Mutations in an antibody Fv directed at a helix-turn-helix protein

The target was a helix-turn-helix DNA binding domain protein from unclassified Caudoviricetes.

Target sequence: MKATLNGVEVEGTPEELATLIRTYSEPTAPQSVSSRLTPKQAEVYHALQQFSNGAHYSLVAEATGLEAGVVNSRLNDIVKSYSDKLIQRIGSGVFKVVG

Starting Fv, numbered sequentially along each chain: VH: QVQLPESGPRLVKPSETLSLTCSVSGESISSDYYSWTWIRQHPGKGLEWIGNINYDGFTLYSPSLKTRLTISIDTSKNQFYLRLNSATAADTAVYYCARDALDLSRYGYLGSSLDVWGQGTTVTVSS VL: DIVMTQSPLSLPVTPGEPASISCRSSQSLLVNKGYSALDWYLQKPGQSPQLLIYLASKRASGVPDRFSGSGSGTYFTLKISRVEAEDVGVYYCMQGLDGTLTFGQGTKVEIK

Predicted starting complex, target first:
């Protein structure tokens, strides 16, 4: 069974791949500013984070199963609440995780 | 046929404000998929990005111009504007407006491209 | 700021000959799926710039197939397989990675 992890193709059993995904995909920034997000904010933040160069909020809505207007509202709230420190807006409806 | 004519005074006195209008025709300025951009070109020199604006008023500015620069938009007139305060002779240039097509795909944002340009307008800053 | 550096800055050519222009960025322009956020523009004499190539290698609508782009990350090349008289002008690379834009210095292509 094959999977891609951090841009590298890996191969193993389902259990081996699940372990690798958990090990290398787990967030490692405790006490970061992102840890102060509400559960609803964190949902859209982490979904956006999967797009290395950002995304339009409609794509984040697709990825989360949330309505597009809800996602757009939450992303803008994070931008404002953290003064662009966590999420920056880079165009019409386009957001990117800082860093 | 999308067109982006620039207009405004061709001669500006030093210390005054350089003001230009870009009139968007052939489509609505209100779009999530475009940003609206100002570029300039000094005599005999290359292209310099000034800044951009989206339809809800969000702007990004060149760091070198940021303290003197305001870009604004009026969606009811399908126009966006450039104001550059405290003009000097160094601001003499051809000014272009351009449409910034945001490359959006199922893979996320892949970057920006200026796919439509205005014809350009020459502004001279001189006594 | 991302610095874009072009070479050569002046390129005299004879019609029918190939031409090649390089562009280097001070930072990687890689985005997802192996694309790079790098454009090429042509400004013909007395005209506004026009988009030729986007995402390093994709031709814009109406651009002849004698124009091709290649490269990834920090180093890019524009090639013209057979230069025609209408191809004269100044060619610019541009990074479009993060909503801010930076142009190279330009490469002037002229006949002779």
């Amino acid at each position: 069974m094959k999977a891609t992890l951090n841009g590298v193709e890996v191969e193993g059993t389902p259990e081996e791949l699940a372990t690798l995904i958990r090990t290398y995909s787990e967030p490692t920034a405790p006490q970061s500013v992102s840890s102060r997000l509400t559960p609803k904010q964190a949902e859209v933040y982490h979904a956006l984070q999967q797009f290395s160069n950002g995304a339009h909020y409609s794509l984040v809505a697709e990825a989360t199963g949330l309505e597009a207007g809800v996602v757009n509202s939450r992303l803008n709230d994070i931008v404002k609440s953290y003064s662009d420190k966590l999420i920056q807006r880079i165009g019409s409806g386009v957001f990117k995780v800082v860093g | 046929q999308v067109q982006l004519p620039e207009s405004g005074p061709r001669l500006v006195k030093p210390s005054e404000t350089l003001s230009l209008t870009c009139s968007v025709s052939g489509e609505s300025i209100s779009s999530d998929y475009y940003s609206w951009t100002w570029i300039r070109q000094h005599p005999g020199k290359g292209l310099e990005w000034i800044g951009n604006i989206n339809y809800d008023g969000f702007t990004l500015y060149s760091p070198s111009l940021k303290t003197r620069l305001t870009i604004s938009i009026d969606t009811s007139k399908n126009q966006f504007y450039l104001r550059l305060n405290s003009a000097t002779a160094a601001d003499t240039a051809v000014y272009y407006c351009a449409r910034d097509a945001l490359d959006l795909s199922r893979y996320g944002y892949l970057g920006s491209s200026l796919d439509v340009w205005g014809q350009g307008t020459t502004v001279t800053v001189s006594s | 700021d991302i610095v874009m550096t072009q070479s050569p800055l002046s390129l005299p050519v004879t019609p029918g000959e190939p031409a090649s222009i390089s562009c280097r960025s001070s930072q990687s322009l890689l985005v997802n799926k192996g694309y790079s956020a790098l454009d090429w523009y042509l400004q013909k004499p007395g005209q506004s710039p026009q988009l030729l190539i986007y995402l390093a290698s994709k031709r814009a609508s109406g651009v002849p197939d004698r124009f091709s782009g290649s490269g990834s990350g920090t180093y890019f090349t524009l090639k013209i397989s057979r230069v025609e008289a209408e191809d004269v002008g100044v060619y610019y690379c541009m990074q479009g990675l993060d909503g801010t834009l930076t142009f190279g210095q330009g490469t002037k292509v002229e006949i002779k």

All structures and outcomes came from comparing computed models, and none was measured.

Predicted binding by the heavy-chain L104F/S105P variant trailed far behind that of its parent, the starting design. In CDR-H3, Leu104 had rested against target His56, while Ser105 only grazed target Leu59. The variant could not be placed reliably on the target. A bulkier ring or a proline-stiffened loop may have been responsible.

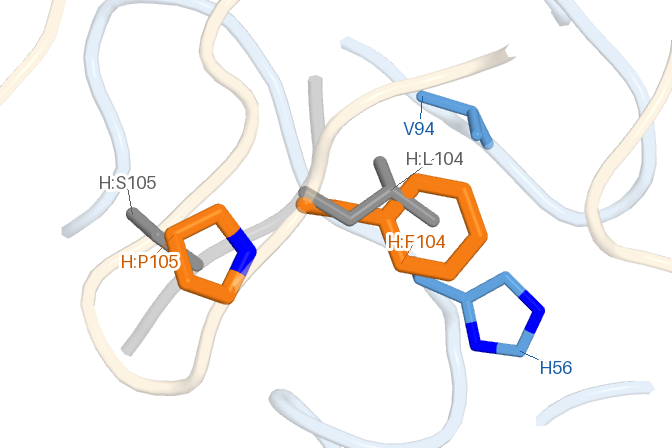
Heavy-chain L104F/S105P near target His56 and Val94, with old side chains gray, new ones orange and target residues blue. Dashes in these pictures mark polar contacts in a single prediction; the text follows the consensus of the predictions, so the two can differ.

Once heavy-chain D56W was made, the modelled interaction was severely undermined. Asp56 in CDR-H2 had formed a salt bridge with target Arg89, and no dependable complex emerged with tryptophan. Losing the charge, adding bulk, or both probably explained this.

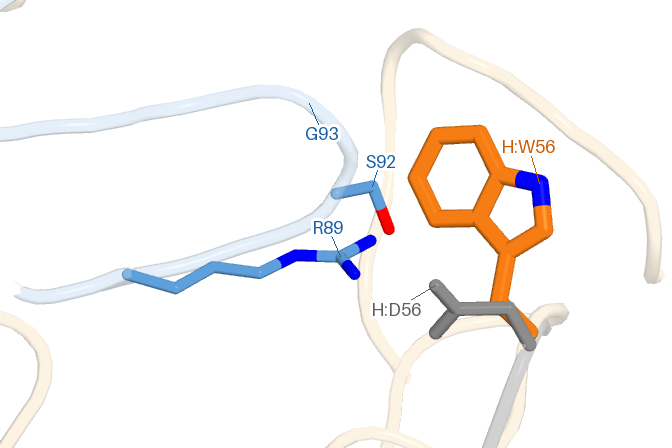
Heavy-chain D56W overlaid on the parent's pose, with target Arg89, Ser92 and Gly93.

With heavy-chain D32E/N54F, predicted affinity rose. In CDR-H1, Asp32 had hydrogen-bonded to target His56 and Tyr57 and lain against His56, whereas Glu32 kept only a bond to His56. In CDR-H2, Phe54 gave up the asparagine's bond to the target Gly91 backbone and covered Gly91 and Ser92. Heavy-chain Asp56 gained a bond to Ser92, though heavy-chain Ser31 lost one. The ring may have suited the exposed surface at glycine, but neither mutation was tested alone. This variant became the parent.

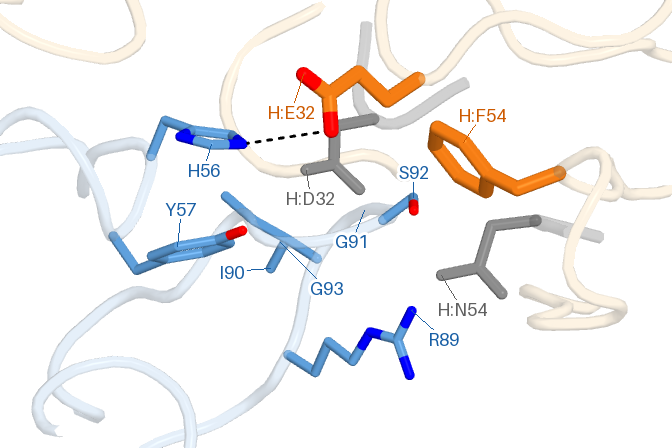
Heavy-chain D32E/N54F with target His56, Tyr57 and Arg89 through Gly93.

After heavy-chain G111H and light-chain N32H, computed binding was far worse than the parent's. Gly111 had sat at the edge of target Asn53, and Asn32 in CDR-L1 had hydrogen-bonded to target Ser52. Either histidine might have crowded this target loop, but the model was too uncertain to tell.

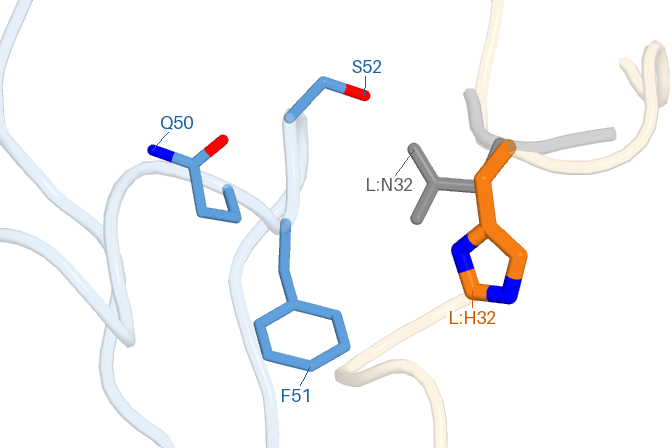
Light-chain N32H overlaid on the parent's pose, with target Gln50, Phe51 and Ser52.

For heavy-chain Y109L, the model indicated essentially unaltered binding, and the parent was kept. Leucine lost the tyrosine's packing against target Asn53, Ile90 and Val94 but retained the backbone hydrogen bonds with Asn53 and Gly54. Those bonds may have mattered more than the ring, although new contacts from heavy-chain Glu32 and light-chain Asn32 could have compensated.

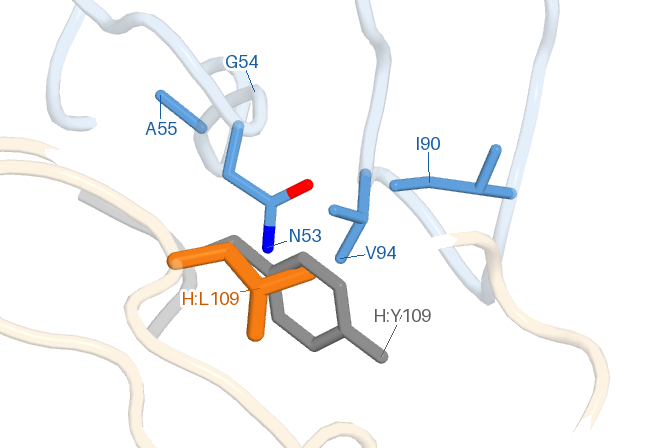
Heavy-chain Y109L with target Asn53, Gly54, Ala55, Ile90 and Val94.

Expected binding by the heavy-chain L104I/G111S variant fell far short of the parent's. Leu104 now lay against target Val94, with Gly111 still skirting Asn53. Both mutations looked modest, yet no trustworthy pose resulted. Isoleucine branches closer to the backbone than leucine, and serine restricts a backbone more than glycine, so either might have reshaped CDR-H3.

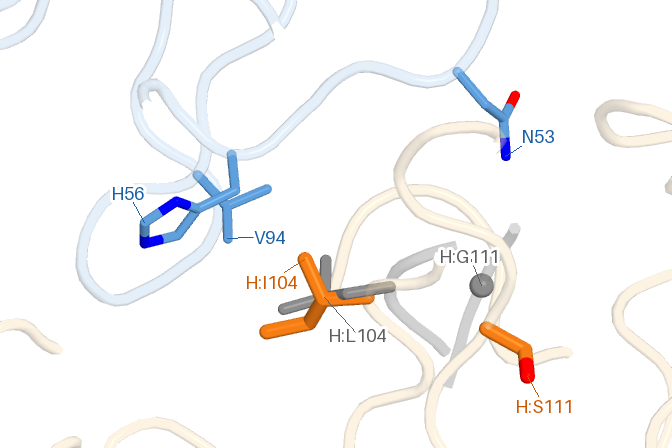
Heavy-chain L104I/G111S with target Asn53, His56 and Val94.

Once heavy-chain Y34H was made, the predicted interaction stayed much as in the parent, which was retained. Neither residue made a persistent target contact from this CDR-H1 position, which probably explained the tolerance. A new bond from light-chain Asn32 to the target Ser52 backbone brought no evident benefit.

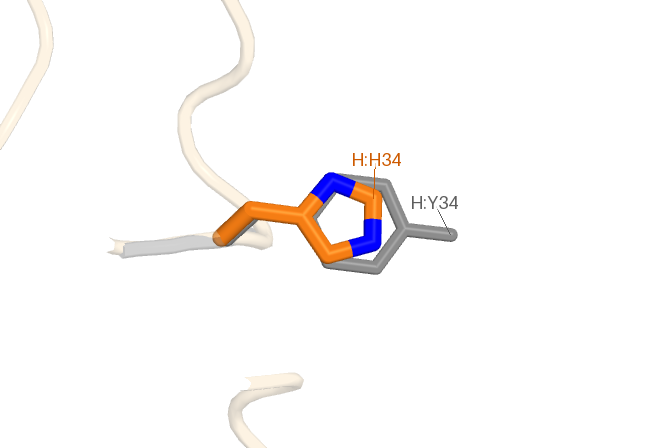
Heavy-chain Y34H, with no target residue near enough to draw.

With heavy-chain F58H/Y109S, modelled affinity fell steeply and the pose became uncertain. Phe58 in CDR-H2 had covered target Arg89, Ile90 and Gly91, and Tyr109 had also touched Ile90. Leucine had been tolerated at 109, but making both positions smaller and more polar may have removed too much hydrophobic cover.

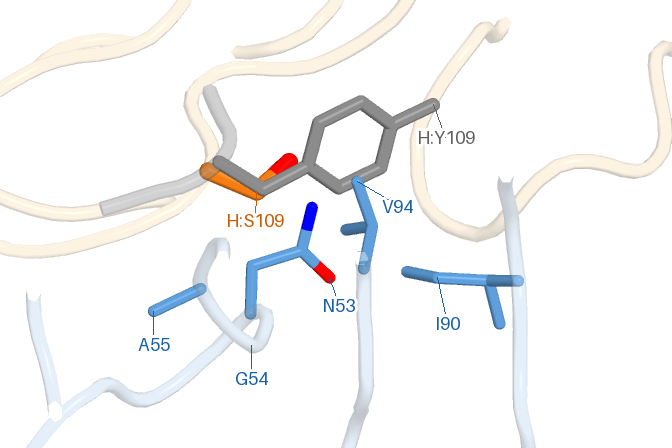
Heavy-chain Y109S overlaid on the parent's pose, with target Asn53, Gly54, Ala55, Ile90 and Val94.

After heavy-chain F54L/Y109W, predicted binding was much worse than the parent's, with no reliable complex. Leucine removed the flat ring over target Gly91 and Ser92, while tryptophan enlarged the residue among target Asn53, Ile90 and Val94. The larger ring might have disturbed the backbone bonds there, but the two effects could not be separated.

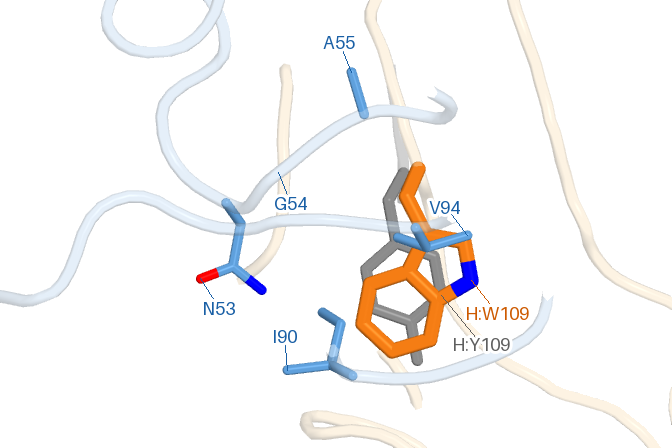
Heavy-chain Y109W with target Asn53, Gly54, Ala55, Ile90 and Val94.

For heavy-chain D56S/G111D, the model indicated greatly impaired binding and settled on no pose. Serine could not replace the salt bridge from Asp56 to target Arg89, and aspartate put a charged side chain where glycine had brushed target Asn53. Either could have sufficed.

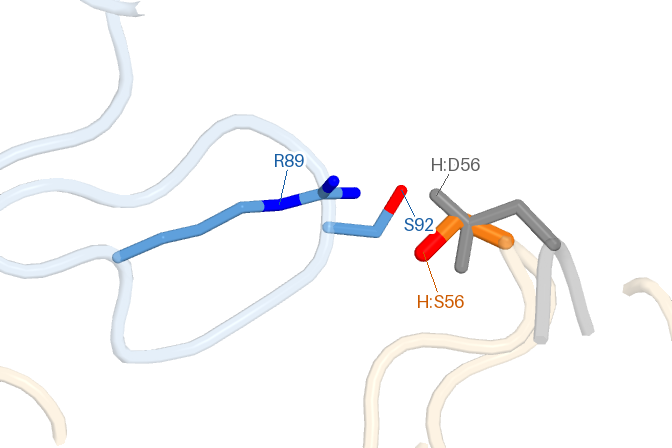
Heavy-chain D56S overlaid on the parent's pose, with target Arg89 and Ser92.

Computed binding by the heavy-chain Y55G/L104Y variant lagged well behind the parent's. Tyr55 had only skimmed target Ser92, and Leu104 had leaned on target Val94. With no credible pose, the cause remained open: glycine may have loosened CDR-H2, or tyrosine may have fitted poorly at 104.

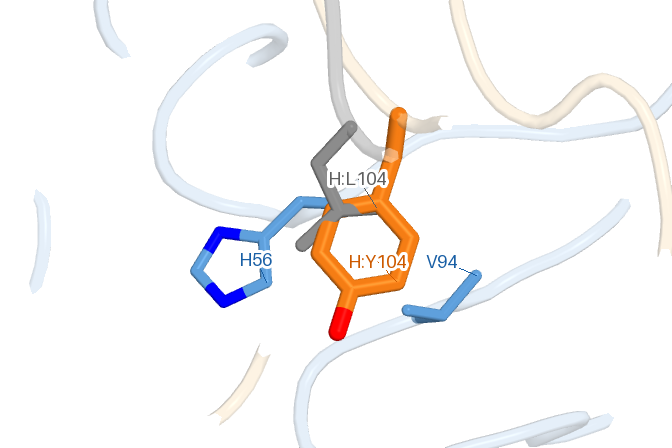
Heavy-chain L104Y with target His56 and Val94.

Once heavy-chain L102Q was made, the predicted interaction was strengthened. Leu102 in CDR-H3 had scarcely reached target Val94. Glutamine lay against target Gly91 and Ser92 and hydrogen-bonded to the Ser92 backbone, suggesting that an amide suited this polar loop better than a hydrocarbon. Heavy-chain Glu32 also shifted its side-chain bond from target His56 to Tyr57, and heavy-chain Tyr33 settled against His56. This variant became the parent.

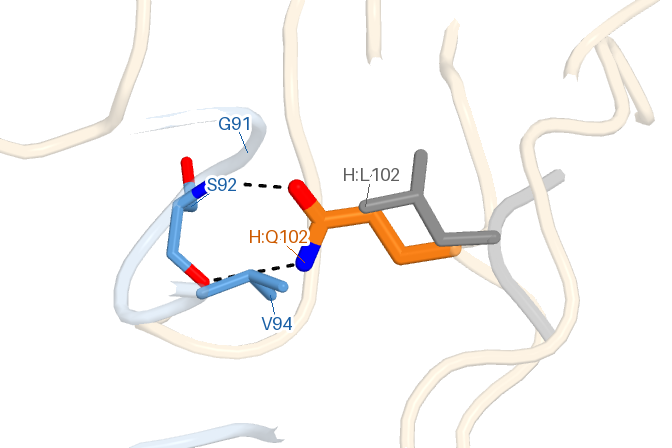
Heavy-chain L102Q with target Gly91, Ser92 and Val94.

With heavy-chain D56N/G108I, expected affinity dropped sharply, leaving no convincing pose. Asparagine kept the shape of Asp56 but not the charge that paired with target Arg89. Gly108 in CDR-H3 had lightly touched target Phe51, Gly54, Ala55 and Leu59, where isoleucine may have lacked room.

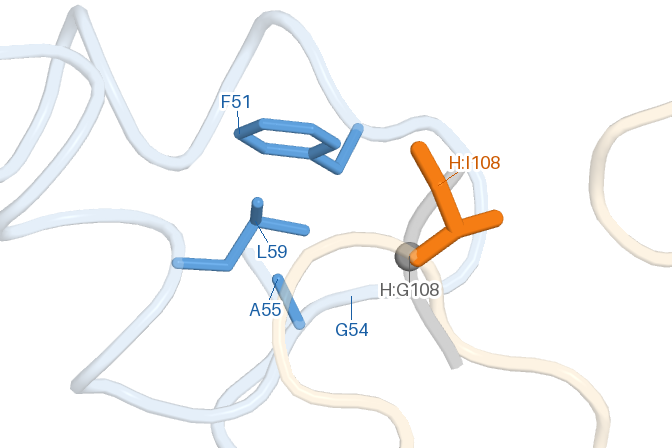
Heavy-chain G108I overlaid on the parent's pose, with target Phe51, Gly54, Ala55 and Leu59.

After heavy-chain E32H/F54D, modelled binding was better than the parent's. Like Glu32, His32 hydrogen-bonded to target Tyr57 and made a backbone bond with His56, and it added one with Ser92. Phe54 had by then spread across target Arg89 through Ser92. Asp54 traded most of that packing for a salt bridge with Arg89 and a bond to the Ser92 backbone. Light-chain Asp98 also gained a salt bridge with target Lys96. A second carboxylate beside Arg89 plausibly helped, though credit belonged to the pair. This variant became the parent.

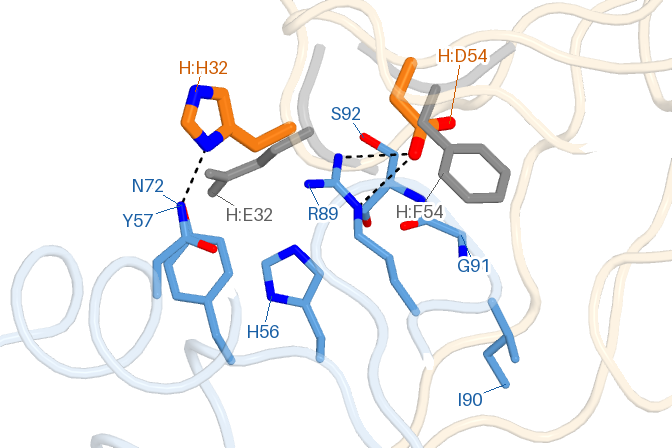
Heavy-chain E32H/F54D with target His56, Tyr57, Asn72 and Arg89 through Ser92.

For light-chain N32D, the model indicated little change in binding, so the parent stayed. Aspartate, similar in size to asparagine, preserved the hydrogen bond to target Ser52. The salt bridge from light-chain Asp98 to target Lys96 disappeared without an apparent net cost.

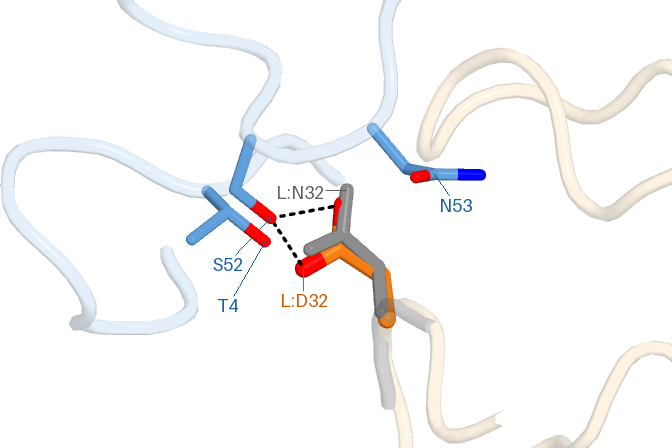
Light-chain N32D, with the parent overlaid on the variant's pose, near target Thr4, Ser52 and Asn53.

Predicted binding by the variant with heavy-chain R106F and light-chain D98V trailed the parent's. Both arginine and phenylalanine at 106 merely brushed target Phe51 and Leu59. Val98 in CDR-L3 could not pair with target Lys96, and heavy-chain Tyr109 lost its backbone bond to target Asn53, although light-chain Asn32 gained one. Since the Lys96 bridge had just seemed dispensable, its loss alone may not have explained the decline.

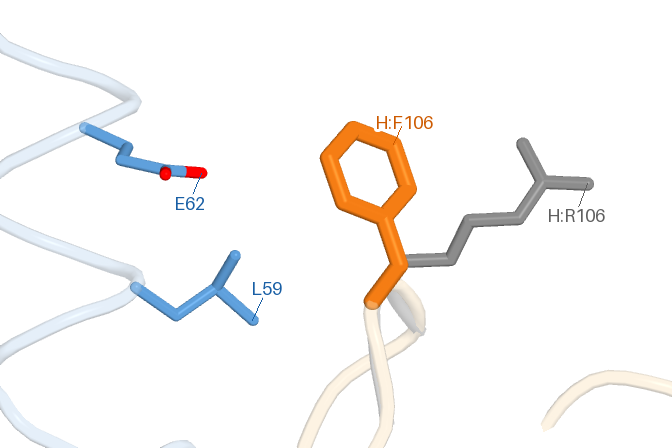
Heavy-chain R106F with target Leu59 and Glu62.

The best design therefore carried heavy-chain D32H/N54D/L102Q relative to the start. It had a confidently modelled interface and far better predicted binding.

Final sequence: VH: QVQLPESGPRLVKPSETLSLTCSVSGESISSHYYSWTWIRQHPGKGLEWIGNIDYDGFTLYSPSLKTRLTISIDTSKNQFYLRLNSATAADTAVYYCARDAQDLSRYGYLGSSLDVWGQGTTVTVSS VL: DIVMTQSPLSLPVTPGEPASISCRSSQSLLVNKGYSALDWYLQKPGQSPQLLIYLASKRASGVPDRFSGSGSGTYFTLKISRVEAEDVGVYYCMQGLDGTLTFGQGTKVEIK

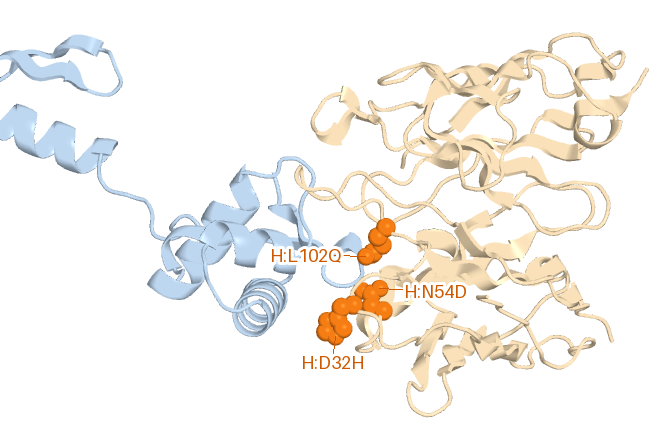
The final complex, with the target pale blue, the binder pale orange and the mutated side chains as orange spheres.

Overall, the predictions favored acidic and polar partners for the target's Arg89 to Ser92 segment, with hydrophobic cover alongside. In the heavy chain, this meant aspartates at 54 and 56 for Arg89, glutamine at 102 for the Ser92 backbone, and Phe58 and Leu60 against Arg89 and Ile90. Phenylalanine also served at 54. Heavy-chain His32, Tyr33 and Leu104 engaged the target's His56 and Tyr57 patch. Target Ser52 to Gly54 was held by backbone bonds from heavy-chain 109, where tyrosine or leucine served, and by a small polar residue at light-chain 32.

The predictions argued most directly against tryptophan at heavy-chain 56, and every variant that lost Asp56 fared badly. They also discouraged replacing heavy-chain Leu104, Gly108 or Gly111, or making both heavy-chain 58 and 109 polar, although those warnings rested on paired mutations.